# Editing a nanobody against a Sulfidibacter corallicola protein

Target, the sucrose-phosphatase C-terminal domain-containing protein of Sulfidibacter corallicola: MEYQVRQEILDLHRFFQDWFNGVLPKNAASVQRLDRALNPQFRIVSPHGILTEKPRLMEGIEQAHGVHAGKGFRIWIDNVTCRQLSPDLMLATYEEWQESEGTKRGRVSSALFQKQVTAPNQVTWLHVHETWLPQSP

Starting nanobody, numbered sequentially along the chain: QVQLVESGGALVQPGGSLRLSCAASGFTIKLAFLRWYRQAPGKEREWVAGMSILFDYISYEDSVKGRFTISRDDARNTVYLQMNSLKPEDTAVYYCNVFDGKDYWGQGTQVTVSS

All structures and binding changes here were computed by a predictive model, not measured.

## 1. I53Y, D56N, G101S

In the binder's CDR2, I53 lay against target H48 and I50, while D56 hydrogen-bonded to target H48, formed a salt bridge with R107 and rested on W132. G101 in CDR3 grazed target E59. The model estimated that the three edits greatly diminished binding. It found no reliable pose, so new contacts could not be read or any single edit blamed. The starting design remained the parent.

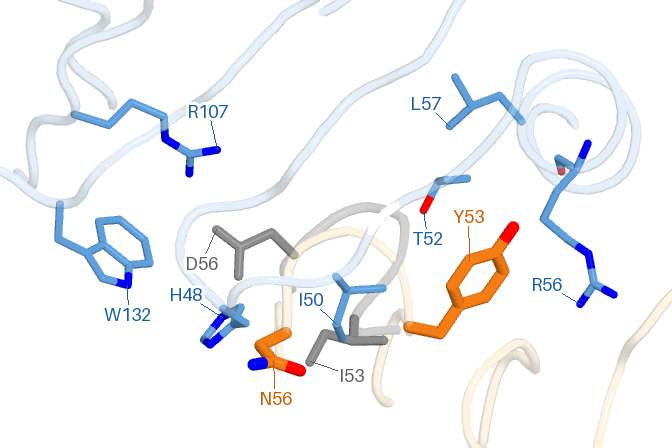
D56N and I53Y overlaid on the parent's pose near target H48, I50, R107 and W132, with old side chains gray, new ones orange and target residues blue. In every panel, a dashed line is a polar contact in that particular model; the description keeps to bonds found in a majority of the models.

## 2. R35T, S59T, F99W

Binder R35 hydrogen-bonded to target Q63, binder F99 leaned on that same glutamine, and binder S59 hydrogen-bonded to target K71. I read the prediction as a large loss for binding. The candidate could not be placed with confidence. Disturbing Q63's partners together may have mattered, but the edits were not separated.

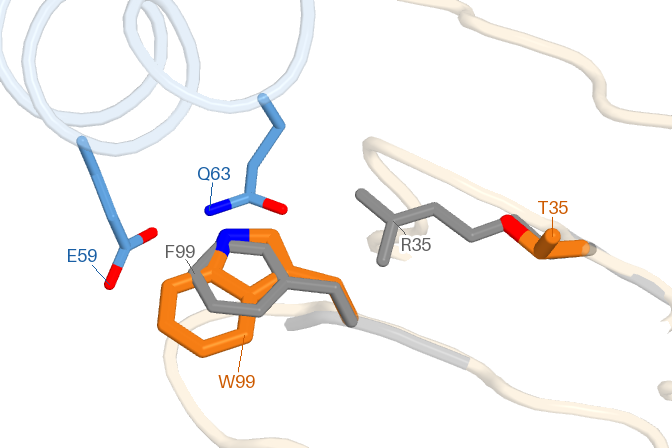
F99W and R35T overlaid on the parent's pose beside target E59 and Q63.

## 3. D56T

Tried D56T alone, replacing the aspartate that engaged target H48, R107 and W132; binding dropped sharply, per the model. No dependable pose emerged. Threonine can hydrogen-bond but carries no charge, which suggested that this site needed a carboxylate opposite target R107.

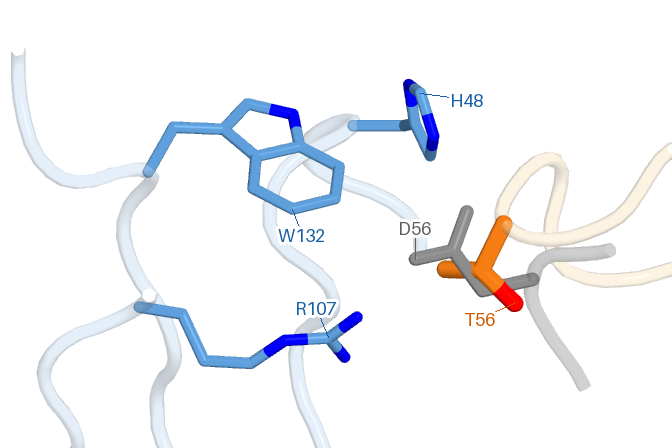
D56T overlaid on the parent's pose among target H48, R107 and W132.

## 4. T28S, F55I, D103N

Binder F55 nestled against target helix residues F20, G60, I61 and A64; binder T28 and D103 had no consistent contacts. With these edits present, the predicted hold on the target loosened. I55 kept only target F20, and binder F33 lost target G60. Binder N103 brushed target Q63, R35 gained a hydrogen bond to its backbone, and Y57 reached target H68. These gains apparently did not replace the broad packing of the phenyl ring.

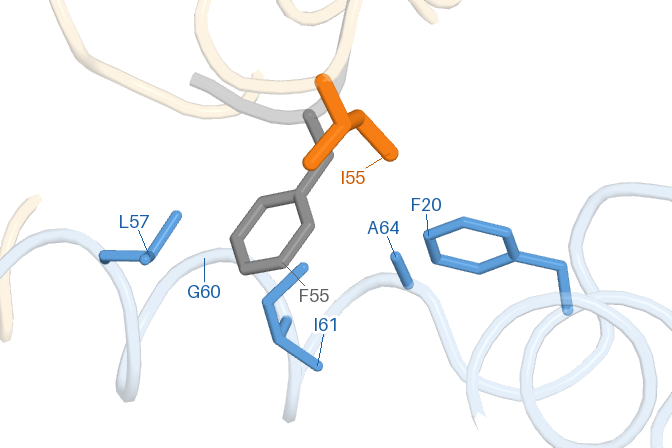
F55I beside target F20, G60, I61 and A64.

## 5. F55R, Y57K, F99W

Binder F55 covered the patch around target F20 and I61, Y57 touched target V67, and F99 touched target Q63. Following these edits, the nanobody was predicted to bind far less tightly. Its placement was uncertain. Putting positive charges against nonpolar surface was a plausible cause, although the bulkier tryptophan could also have contributed.

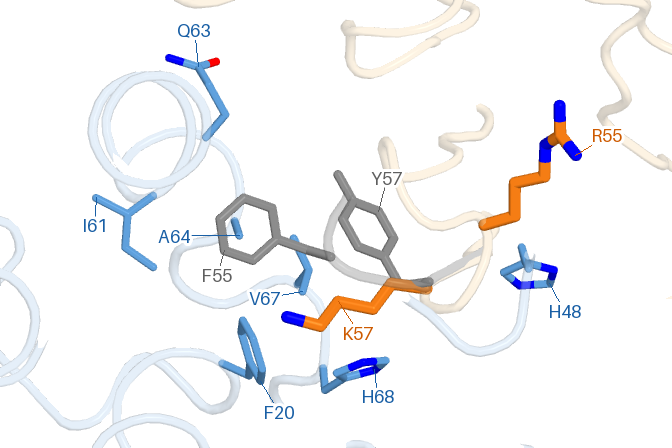
F55R and Y57K overlaid on the parent's pose near target F20, I61, A64 and V67.

## 6. F33T

F33 in the binder's CDR1 rested on target G60 and Q63. The model estimated that F33T weakened binding greatly. There was no trustworthy pose to inspect. In this parent, the aromatic ring may have supplied support against the target helix that a short, polar threonine could not.

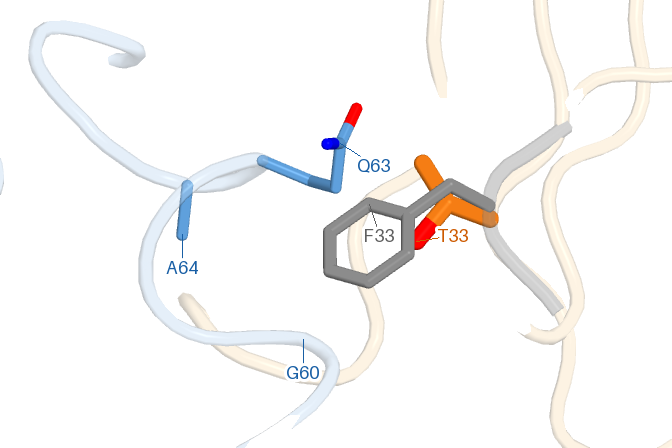
F33T overlaid on the parent's pose near target G60, Q63 and A64.

## 7. K30L

K30 in the binder's CDR1 made no lasting contact with the target. As I read the prediction, K30L was a gain for binding. Leucine just reached I50 on a target strand. A nonpolar side chain probably suited that neighbour better than a charged one, though so light a contact explained little. This candidate became the parent.

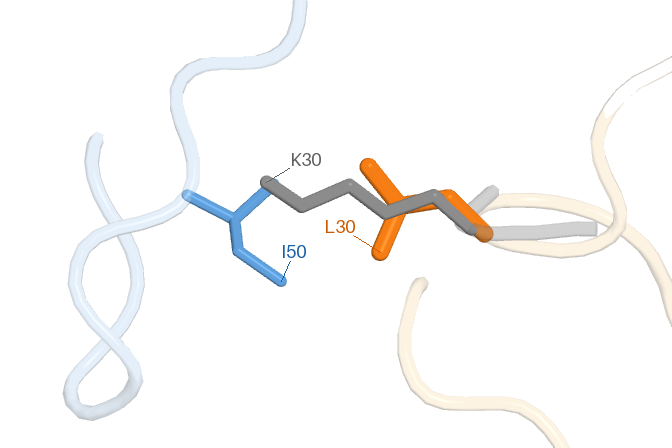
K30L next to target I50.

## 8. I53V

Tried I53V, shortening the binder side chain that lay on target H48 and I50; modelled binding dropped. Valine kept I50 but lost H48. The extra carbon of isoleucine seemed to provide the reach needed to span both in this parent.

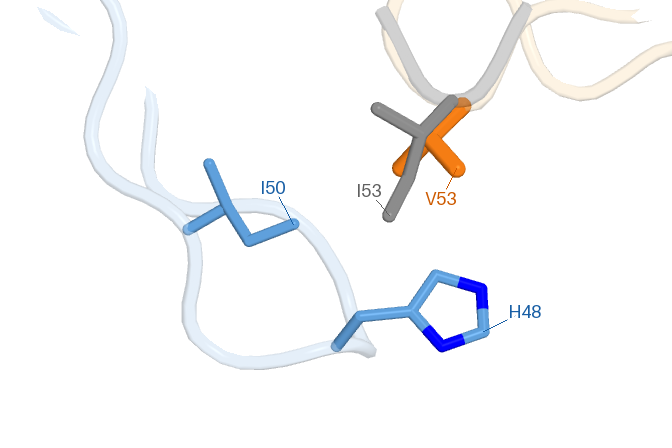
I53V beside target H48 and I50.

## 9. I53V, L54M, G101I

Binder I53 spanned target H48 and I50, L54 sat against target T52, R56 and L57, and G101 skimmed target E59. With all three edits in place, the computed grip slackened. M54 and I101 kept their predecessors' contacts, while V53 again lost target H48. Binder L31 gained target I50, F33 lost target A64, and D100 no longer sat close to target E59. The valine alone might have accounted for the decline.

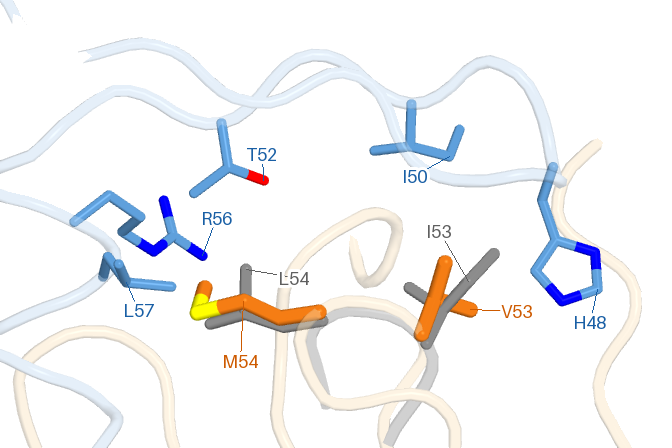
L54M and I53V near target H48, I50, T52, R56 and L57.

## 10. L30K, F55M, D103N

Binder L30 grazed target I50, F55 covered target F20, G60, I61 and A64, and D103 had no regular partner. After these edits, the binder was expected to bind much less tightly. The model settled on no convincing pose. Undoing K30L probably contributed, so the cost of a flexible methionine at position 55 could not be judged separately.

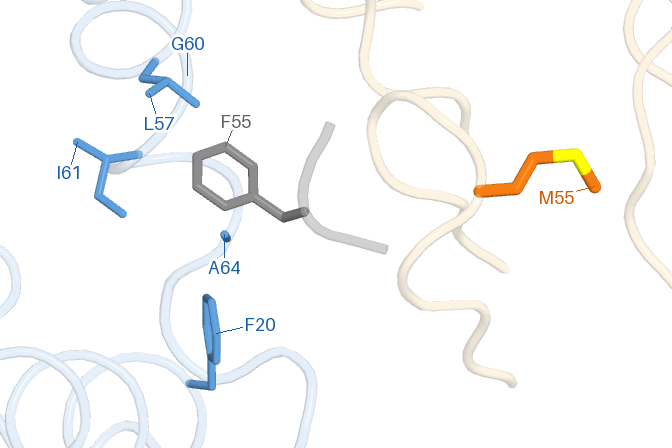
F55M overlaid on the parent's pose near target F20, G60, I61 and A64.

## 11. F33Y, D56N, S59N

In this parent, F33 touched target G60, Q63 and A64, and D56 engaged target H48, R107 and W132. Binder S59 hydrogen-bonded to target K71 and the V67 backbone. By the model's estimate, the edits severely diminished binding. The new contacts were too uncertain to read. Losing the charge at position 56 was a likely factor, consistent with D56T.

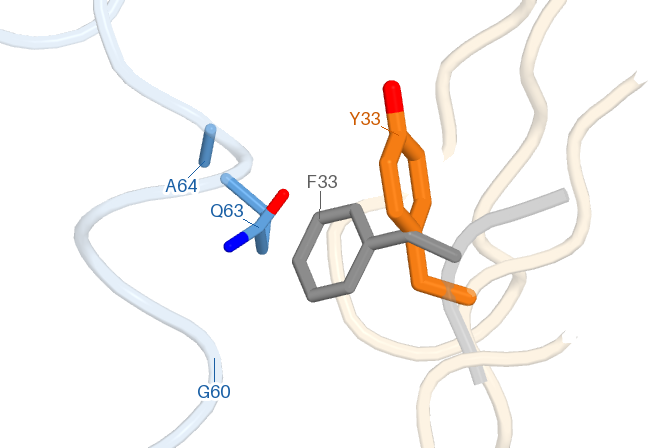
F33Y beside target G60, Q63 and A64.

## 12. F55I

This candidate changed only the binder ring that lay against target F20, G60, I61 and A64. I took the predicted result as a loss for binding. Isoleucine retained just A64. Binder L31 gained target I50, but F33 lost target G60, L54 lost target R56, and D56 lost its hydrogen bond to target H48. The smaller side chain apparently unsettled its neighbours too.

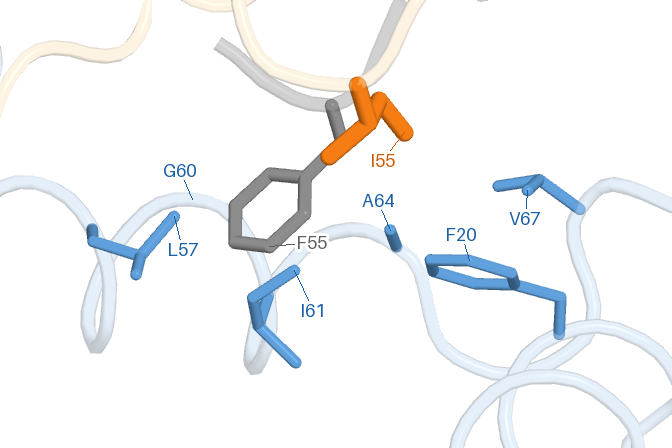
F55I among target F20, G60, I61, A64 and V67.

## 13. F55I, D100Y, K102G

Binder F55 occupied the nonpolar helical patch. In CDR3, D100 formed a salt bridge with target R56 but sat near the like-charged target E59, and binder K102 had no stable contact. Tried the three edits together; binding rose, per the model.

Y100 lay against target R56 and hydrogen-bonded to it. Target E59 gained packing from binder F99 and a hydrogen bond from the G101 backbone, and binder Y57 reached target H68. I55 still touched only target A64, while F33 lost target G60 and S59 lost its bond to target V67. Since F55I alone had been unfavorable, the gain probably depended on the CDR3 edits, perhaps through relief of the repulsion with E59. All three were carried forward.

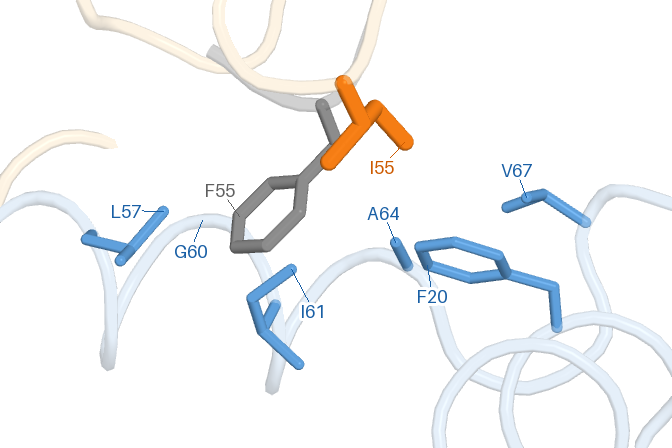
F55I with target F20, L57, G60, I61 and A64.

## 14. F33T

Binder F33 now rested on target Q63 and A64. With F33T present, the predicted hold tightened. Threonine kept Q63, and binder I55 gained target G60 and I61, although Y57 lost target H68 and S59 lost target K71. The same edit had been very costly in candidate 6. Here, removing the ring may have let the shorter I55 settle closer to the helix. This candidate became the parent.

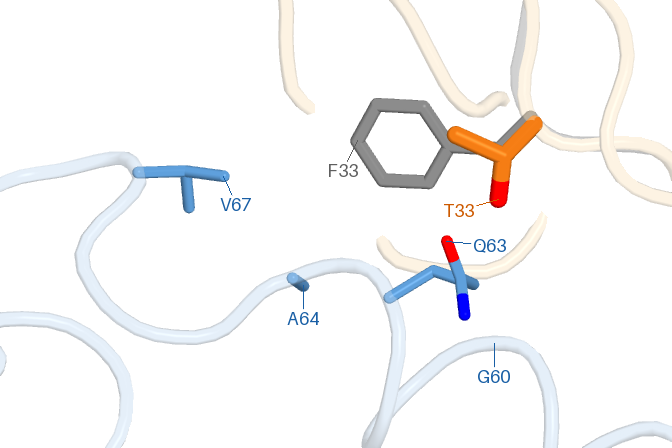
F33T beside target G60, Q63, A64 and V67.

## 15. I53V

Binder I53 still bridged target H48 and I50. Following I53V, the nanobody was predicted to bind about as tightly as the parent. Valine kept both contacts this time, and target A64 passed from binder I55 to Y57. Retaining H48 may explain why the earlier penalty disappeared. The parent kept isoleucine.

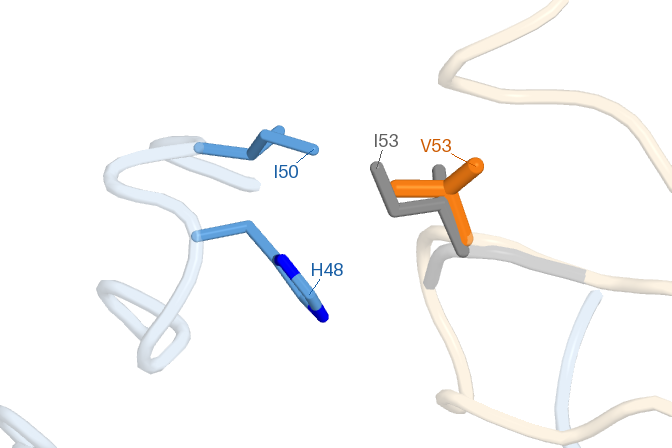
I53V against target H48 and I50.

## 16. R35K

Binder R35 hydrogen-bonded to both the side chain and backbone of target Q63. The model estimated that R35K diminished binding. Lysine only brushed Q63. Because the charge was preserved, the loss pointed to the reach and hydrogen-bonding geometry of arginine's guanidinium group.

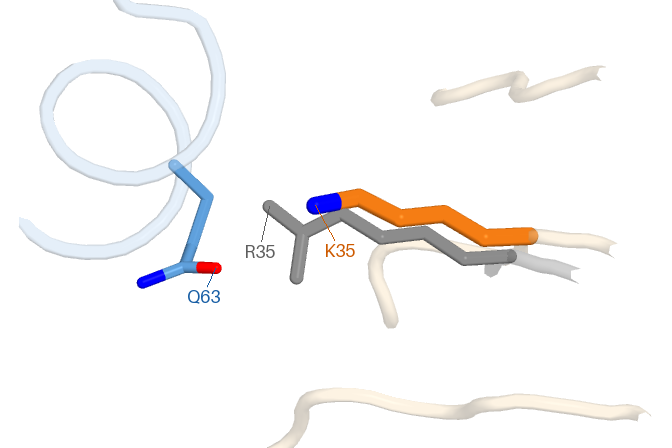
R35K next to target Q63.

## 17. D56L, Y57N, F99L

Binder D56 held target H48, R107 and W132, Y57 touched target V67, and F99 lay on target E59 and Q63. To my eye, the prediction showed a heavy loss for binding. No credible pose remained. Every candidate lacking D56 had fared similarly, though removing the aromatic rings may have added to the cost.

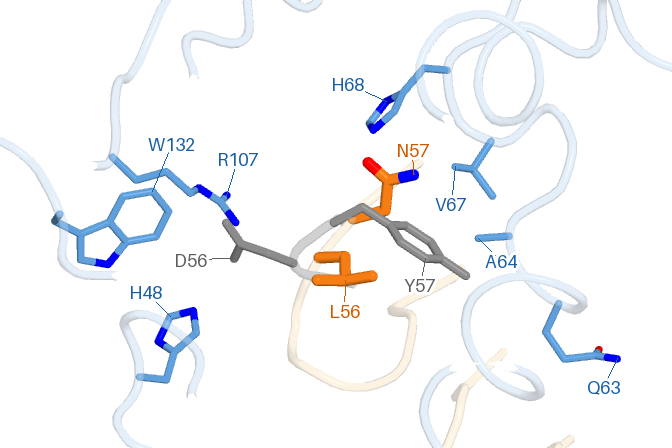
D56L and Y57N overlaid on the parent's pose near target H48, V67, R107 and W132.

## 18. Y100E

Tried Y100E, replacing the binder tyrosine that leaned on target R56; binding fell, per the model. Glutamate kept that packing and added a salt bridge to R56. Binder L31, Y57 and S59 also gained contacts with target I50, A64 and V67, respectively, so the contacts did not explain the decline. Returning an acid to the vicinity of target E59 was one possible cause. The parent kept tyrosine.

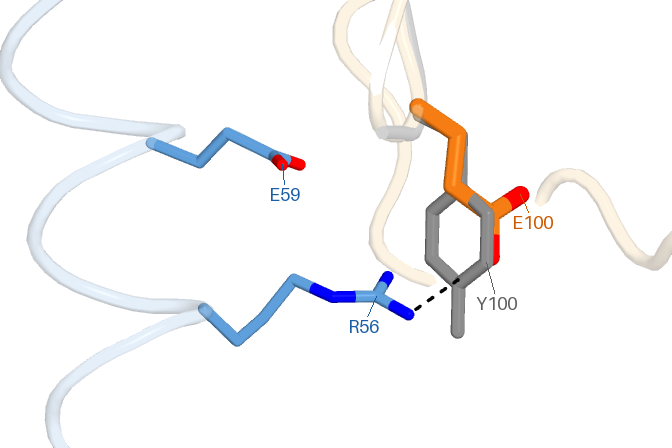
Y100E beside target R56 and E59.

## The resulting design

Candidate 14 was the best overall, carrying K30L, F33T, F55I, D100Y and K102G. It was predicted to bind far better than the start, with a confidently modelled interface.

Final sequence: QVQLVESGGALVQPGGSLRLSCAASGFTILLATLRWYRQAPGKEREWVAGMSILIDYISYEDSVKGRFTISRDDARNTVYLQMNSLKPEDTAVYYCNVFYGGDYWGQGTQVTVSS

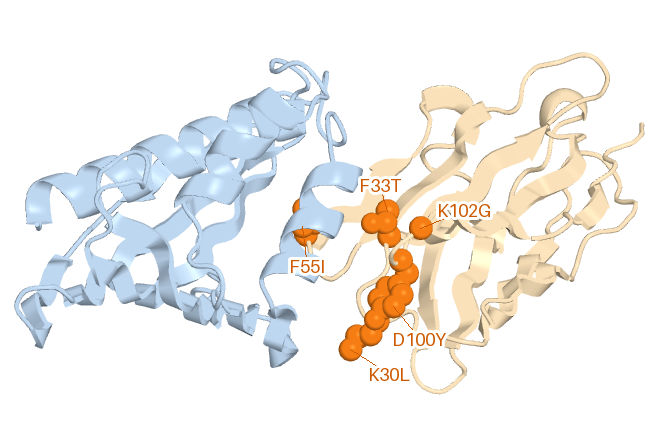
The whole final complex, with the target pale blue, the binder pale orange and side chains that differ from the start as orange spheres.

## What this target wanted from a binder

The predictions favored aspartate at binder position 56, facing target H48, R107 and W132, and arginine at 35 to hydrogen-bond with target Q63. They favored nonpolar side chains at 30 and 53 near target I50, with enough reach at 53 to retain H48. Position 55 suited a hydrophobic residue covering target F20, G60, I61 and A64. At 100, tyrosine against target R56 was preferred to glutamate, despite the acid's salt bridge. Binder L54, Y57 and F99 supplied further packing, and framework K65 paired with target E101, though none was tested alone.

The predictions argued against neutralizing D56, exchanging R35 for lysine and, less certainly, placing charges at 55 and 57. Smaller residues at 33 and 55 depended on context: isoleucine at 55 came out ahead only alongside D100Y and K102G, and threonine at 33 was favored only after those changes were in place.